Researcher: The target is an MmcQ/YjbR family DNA-binding protein from Lactobacillaceae, possibly just one domain. The binder is a nanobody.

Target: MIMNVPMNKLGLEGTQEVWIIDLKLNPELIGLLQQKRGYFPAYHMNKEHWSSVILNDETDFAELKNLIDDSYQITNS

Starting binder: QVQLQESGGGLVQPGGSLRLSCAASGRTFEVLAMGWFRQAPGKGREFVASILWYRDITDYTDSVKGRFTISRDNAKNTMYLQMNNLKPEDTATYYCARLDIERRGGRNRLIDHWGQGTQVTVSS

Computed backbone of the complex, before any changes:
């Protein structure tokens, strides 16, 4: 799911709106990703199985595309 | 430069249907996603539906699931929102949005675009 949300909804300072994508991922991968910049516990989903990813100029879109593929496989299996 | 033009809004009775269109024109790059948002008077803008261009993955806010369908026509560079079984609470200005990725030399840039909105009014 792609959403445009205020930064404070992600636990960040400010009310500027940012784009995010929510991905269902393997919990072990979520733990690793949350050490990375731009990856957050899910905005409104189960935080154990979901991660929110900020979409901006710093986003690694090749990595994001791979994560979208992984999430799609999990959701359809 | 991308420009988005919404159309298809109007006045309908409860239970009626409308089909919104969002046509994109101008220079384009890789499309990441498109979506529909709506804003009723005195309320904040809320997410309605989105589609990831990469795999046609669709998502909807709970209040429209089963009634609204997002789709696209790549040949016409257009996104649609089919709205069935409309209710008074669906009354809002509907905005389309588009996220593009511009690739320049090994760097990527996220660019968002918004339409100007189209009014949907559901009233008896």

Where is the site?

Modeller: It spans target strands carrying Met1, Ile2, Trp19 and Ile21, loop residues Leu55 and Asp57, and a helical surface from Phe61 to Asn76. Numbering is sequential along each chain, with no antibody scheme. Every structure and binding effect here is computed, not measured.

Researcher: The first trial changes the binder's serine 50 to proline, isoleucine 57 to valine and isoleucine 101 to phenylalanine. In CDR2, Ser50 grazes target Met1 and Ile2, and Ile57 meets Tyr72; in CDR3, Ile101 meets Phe61. What's the predicted effect on binding?

Modeller: Negative, so the starting design remains the current lead. No reliable pose emerges, and no single substitution can be blamed.

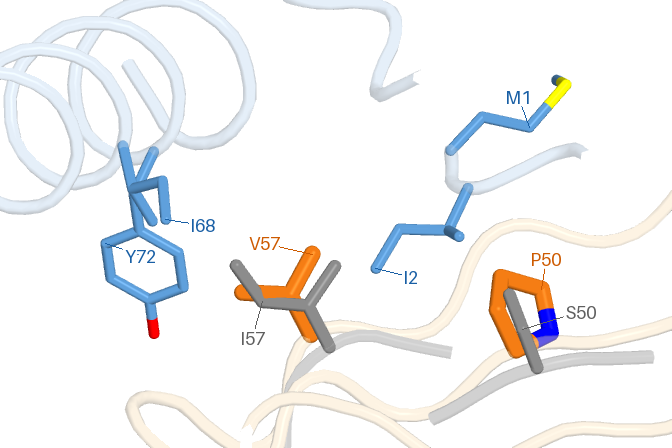
Isoleucine 57 to valine and serine 50 to proline near target Met1, Ile2, Ile68 and Tyr72, with old side chains gray, new ones orange and target residues blue. Dashes in these pictures mark polar contacts in a single prediction; some don't hold up in repeat predictions, and the text doesn't count them.

Researcher: The binder's Trp53, in CDR2, has no steady target contact. Does tryptophan 53 to serine strengthen predicted binding?

Modeller: Yes, and it is kept. Serine makes no steady contact either, but binder Leu32 now reaches target Phe61. Removing bulk may let the loops settle differently.

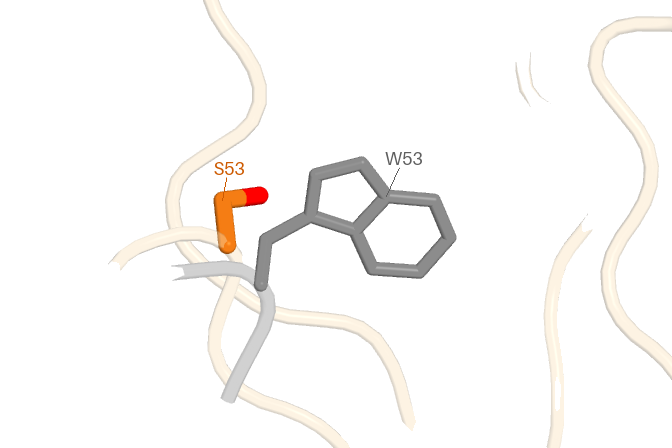
Tryptophan 53 to serine, with no target residue close enough to draw.

Researcher: Binder Ile57 rests on target Tyr72, while Leu110 in CDR3 touches Leu55 and Asn56 and makes a backbone hydrogen bond to Asp57. Are isoleucine 57 to tyrosine and leucine 110 to valine expected to increase affinity?

Modeller: Yes, an increase is expected, and both carry forward. Tyr57 packs against target Ile68 and Tyr72 and hydrogen-bonds to Asp69. Val110 keeps the packing without the backbone bond. A hydroxyl-bearing ring plausibly suits this partly polar helix, though the credit can't be divided.

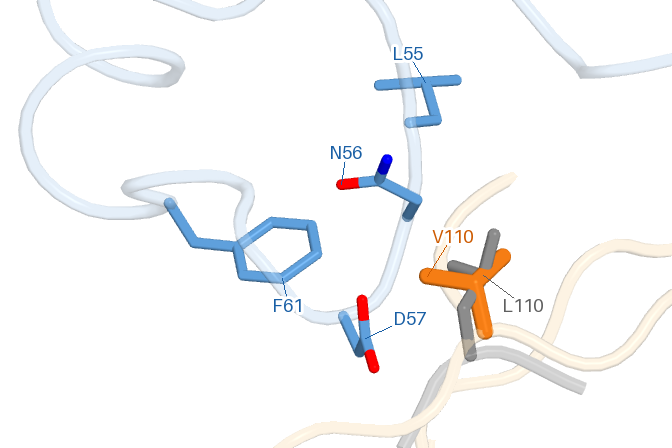
Leucine 110 to valine beside target Leu55, Asn56, Asp57 and Phe61.

Researcher: In CDR2, Leu52 sits against target Ile21 and Ile68; in CDR3, Asp112 touches and hydrogen-bonds to target Trp19. With leucine 52 to valine and aspartate 112 to glutamate, does modelled binding improve on the current lead?

Modeller: No, it declines, and both are dropped. Glu112 preserves the Trp19 contacts, but Val52 only brushes target Ile2, Ile21 and Ile68. Valine may be too short, although neither substitution is isolated.

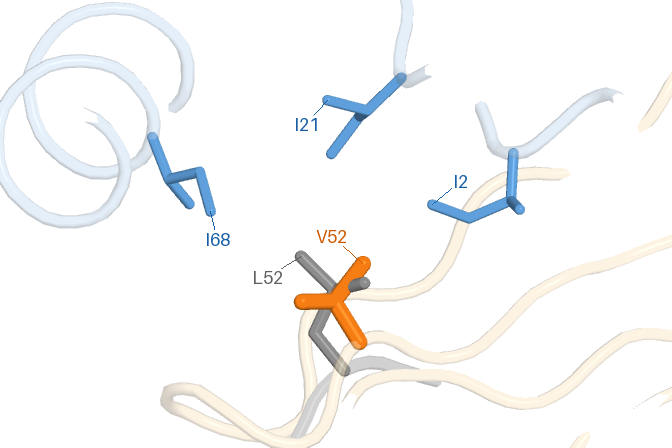
Leucine 52 to valine facing target Ile2, Ile21 and Ile68.

Researcher: Binder Ile101 leans on target Phe61. Is the isoleucine 101 to leucine variant predicted to be the better binder?

Modeller: No, it is predicted comparable, so isoleucine stays. Leucine touches the same ring, presumably offering similar hydrophobic surface.

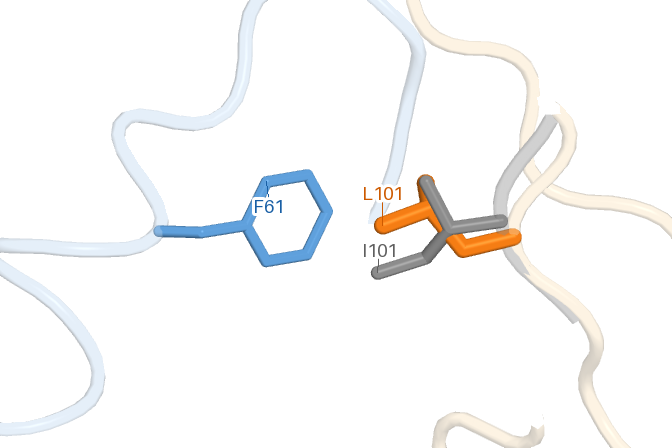
Isoleucine 101 to leucine against target Phe61.

Researcher: Does leucine 52 to glutamine, at the contact with target Ile21 and Ile68, cost any predicted binding?

Modeller: Yes, a great deal, and leucine stays. The variant has no dependable pose. A polar amide between hydrophobic side chains would probably give up water without finding hydrogen-bond partners.

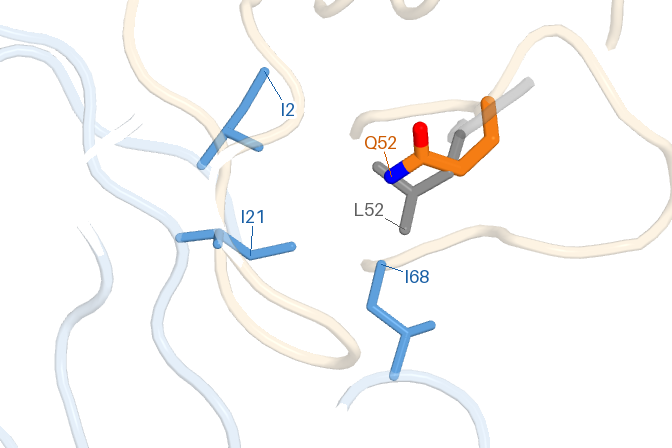
Leucine 52 to glutamine, overlaid on the earlier design's pose, near target Ile2, Ile21 and Ile68.

Researcher: Tyr54 in CDR2 lies along target Lys65, Ile68 and Asp69, hydrogen-bonding to the aspartate. In CDR3, Asn108 touches target Phe61 and Arg109 skims Asp57. What's the predicted effect of tyrosine 54 to leucine, asparagine 108 to proline and arginine 109 to serine?

Modeller: Positive; this becomes the current lead. Leu54 keeps target Lys65 and Ile68 but loses Asp69, Pro108 touches Phe61, and Ser109 has no steady partner. Binder Tyr57 leaves target Ile68 and hydrogen-bonds to Ser71, while binder Arg55 gains packing against Tyr72. The benefit may come from this rearrangement, with no one substitution clearly responsible.

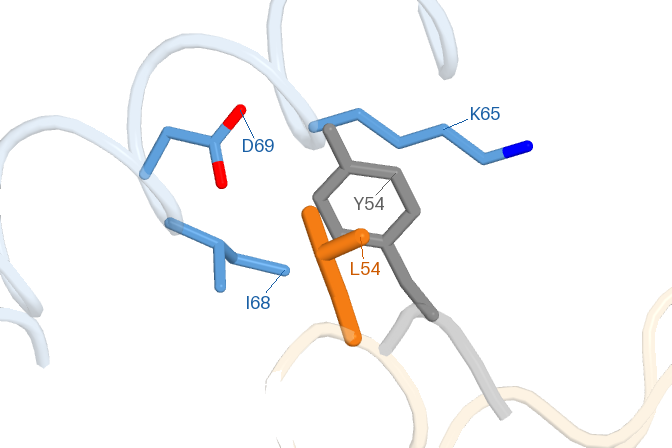
Tyrosine 54 to leucine beside target Lys65, Ile68 and Asp69.

Researcher: Binder Leu54 now touches target Lys65 and Ile68. Does leucine 54 to isoleucine give stronger predicted binding?

Modeller: No, it matches the current lead, which stands. The contacts are unchanged, suggesting that branching matters little here.

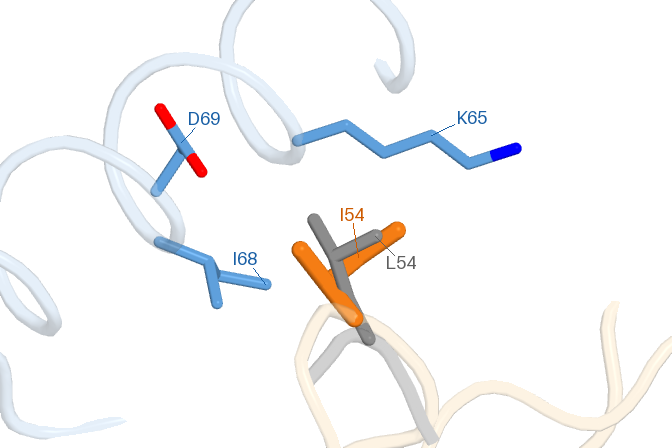
Leucine 54 to isoleucine beside target Lys65, Ile68 and Asp69.

Researcher: Asp59 in CDR2 rests against target Met1. Is aspartate 59 to glutamate expected to raise affinity?

Modeller: No change is expected, and aspartate stays. The longer acid still touches Met1. Binder Arg107 loses its salt bridge to target Asp57, apparently at little cost.

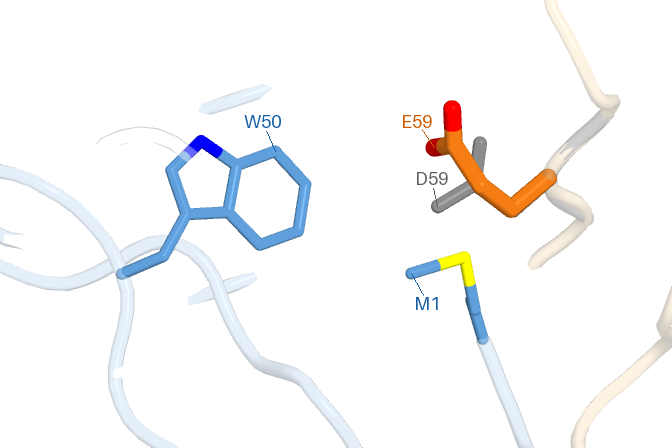
Aspartate 59 to glutamate near target Met1 and Trp50.

Researcher: Binder Pro108 touches target Phe61. Does proline 108 to arginine improve modelled binding?

Modeller: No, it is on a par, so proline remains. Arginine also lies against Phe61, perhaps through its aliphatic stretch, so proline's rigidity seems unnecessary.

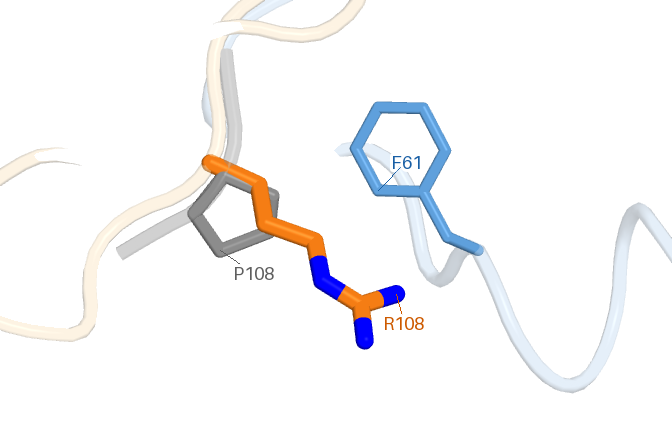
Proline 108 to arginine against target Phe61.

Researcher: In CDR3, Arg103 is near the like-charged target Lys65, Val110 now touches Phe61, and Asp112 hydrogen-bonds to Trp19. Is a variant with arginine 103 to tyrosine, valine 110 to isoleucine and aspartate 112 to valine predicted to bind better?

Modeller: No, it is predicted worse and set aside. Tyr103 removes the like charge but hardly reaches target Lys65, and Ile110 touches Leu55 and Phe61. Val112 meets Trp19 without a hydrogen bond, a loss that may outweigh any gains, though this trial can't separate them.

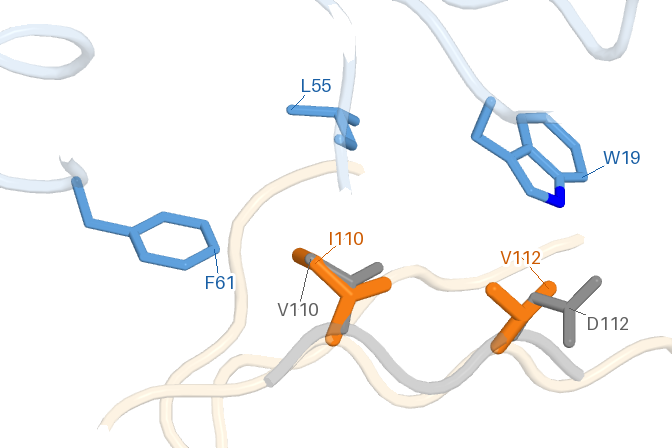
Valine 110 to isoleucine and aspartate 112 to valine near target Trp19, Leu55 and Phe61.

Researcher: Does leucine 54 to arginine, at the contact with target Lys65 and Ile68, cost any predicted binding?

Modeller: No, it gains, giving a new current lead. Arg54 keeps both contacts and forms a salt bridge with target Asp69, although binder Arg107 loses its bridge to Asp57. Arginine likely packs much as leucine and isoleucine do while adding a complementary charge.

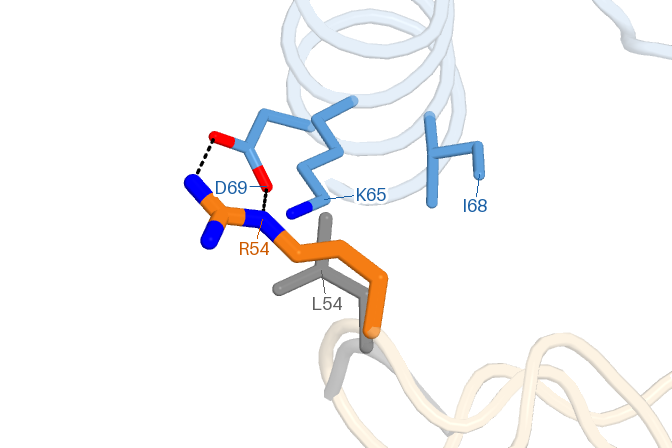
Leucine 54 to arginine beside target Lys65, Ile68 and Asp69.

Researcher: Leu32 in CDR1 touches target Leu55, and binder Arg54 pairs with Asp69. Binder Tyr57 lies across target Ser71, Tyr72 and Thr75, hydrogen-bonding to the serine and threonine. What's the predicted effect of leucine 32 to tyrosine, arginine 54 to tyrosine and tyrosine 57 to isoleucine?

Modeller: Strongly negative, with no trustworthy pose, and none is kept. Tyr54 and Ile57 both occur in the starting design, so the surrounding sequence or the bulkier Tyr32 may matter; the cause is unresolved.

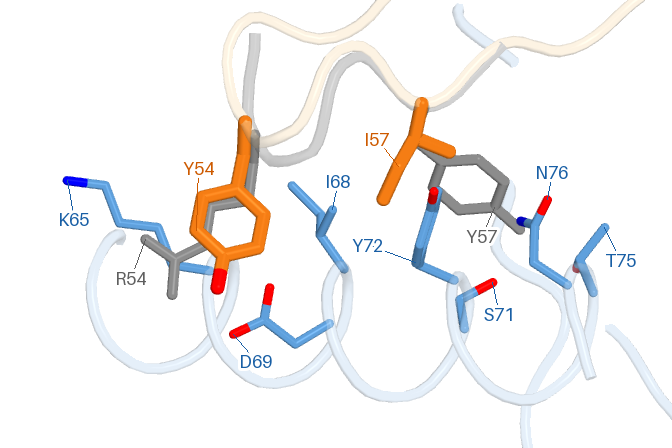
Tyrosine 57 to isoleucine and arginine 54 to tyrosine, overlaid on the earlier design's pose, near target Lys65, Asp69, Ser71, Tyr72 and Thr75.

Researcher: Binder Asp112 touches and hydrogen-bonds to target Trp19. Does aspartate 112 to valine alone strengthen predicted binding?

Modeller: No, it weakens sharply, and aspartate stays. Valine still touches the ring but cannot accept a hydrogen bond from the indole, which probably anchors CDR3. Elsewhere, binder Tyr57 loosens its hold on target Ser71 and Thr75, and binder Leu99 leaves Ile2.

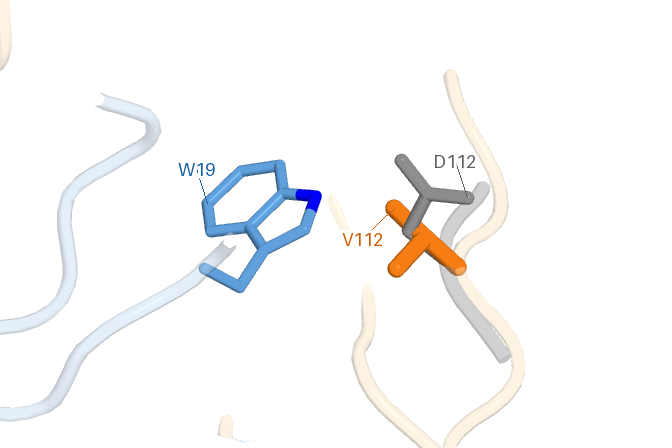
Aspartate 112 to valine against target Trp19.

Researcher: Is tyrosine 57 to arginine, at the contact with target Ser71, Tyr72 and Thr75, expected to increase affinity?

Modeller: No, a large decrease is expected, so tyrosine remains. Arginine still hydrogen-bonds to Ser71 but loses the packing and the Thr75 bond. The flat ring seems to supply a fit that a flexible, charged chain cannot.

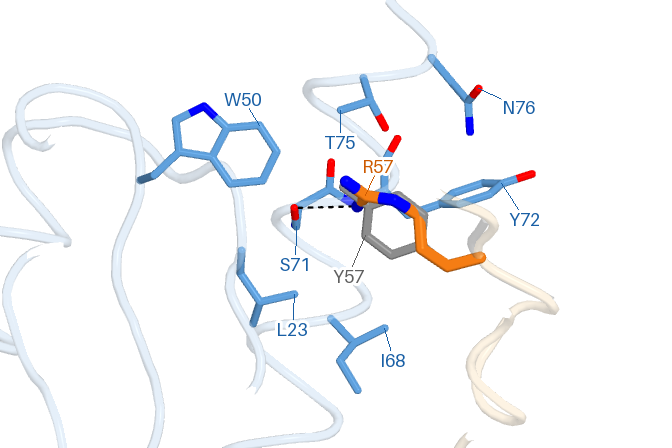
Tyrosine 57 to arginine near target Ile68, Ser71, Tyr72 and Thr75.

Researcher: Binder Ser50 only grazes target Met1 and Ile2. Does serine 50 to histidine improve modelled binding?

Modeller: No, it declines, and serine stays. Histidine packs against both and hydrogen-bonds to the Ile2 backbone, but binder Asp59 loses its packing on Met1 and binder Leu99 on Ile2. The ring may crowd out its neighbours.

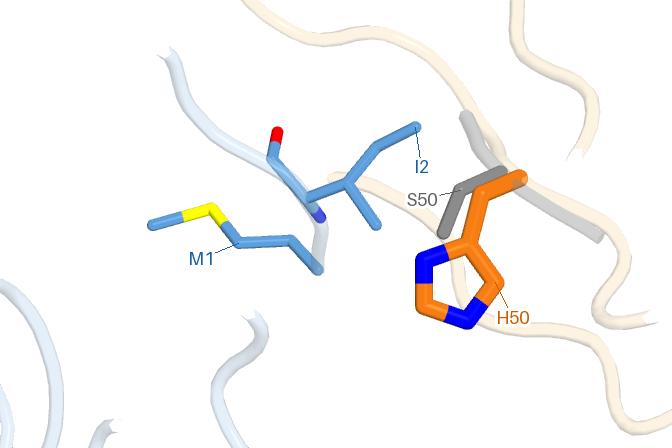
Serine 50 to histidine beside target Met1 and Ile2.

Researcher: Which design is best overall?

Modeller: The lead reached with leucine 54 to arginine. It carries Ser53, Arg54, Tyr57, Pro108, Ser109 and Val110, and is predicted to bind far better than the start, with a confidently modelled interface.

Final binder: QVQLQESGGGLVQPGGSLRLSCAASGRTFEVLAMGWFRQAPGKGREFVASILSRRDYTDYTDSVKGRFTISRDNAKNTMYLQMNNLKPEDTATYYCARLDIERRGGRPSVIDHWGQGTQVTVSS

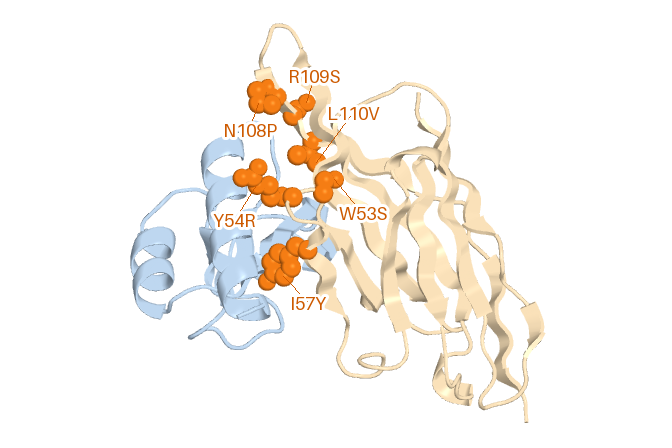
The whole final complex, target pale blue and binder pale orange, with side chains that differ from the start as orange spheres.

Researcher: What does this target want from a binder?

Modeller: The predictions favor hydrophobic packing backed by well-placed polar contacts: leucine at binder position 52 against target Ile21 and Ile68, arginines at 54 and 55 pairing with Asp69, tyrosine at 57 across Ser71, Tyr72 and Thr75, and aspartate at 112 bonding to Trp19. Binder framework residues Phe37, Phe47 and Trp114 cover the target strands, while Ile101, Pro108 and Val110 meet Phe61.

Serine is favored over tryptophan at binder position 53, and positions 59, 101 and 108 allow some variation. The predictions argue against a polar and possibly a shorter residue at 52, arginine at 57, losing the hydrogen-bond acceptor at 112, and added bulk at 50, even when it makes new contacts.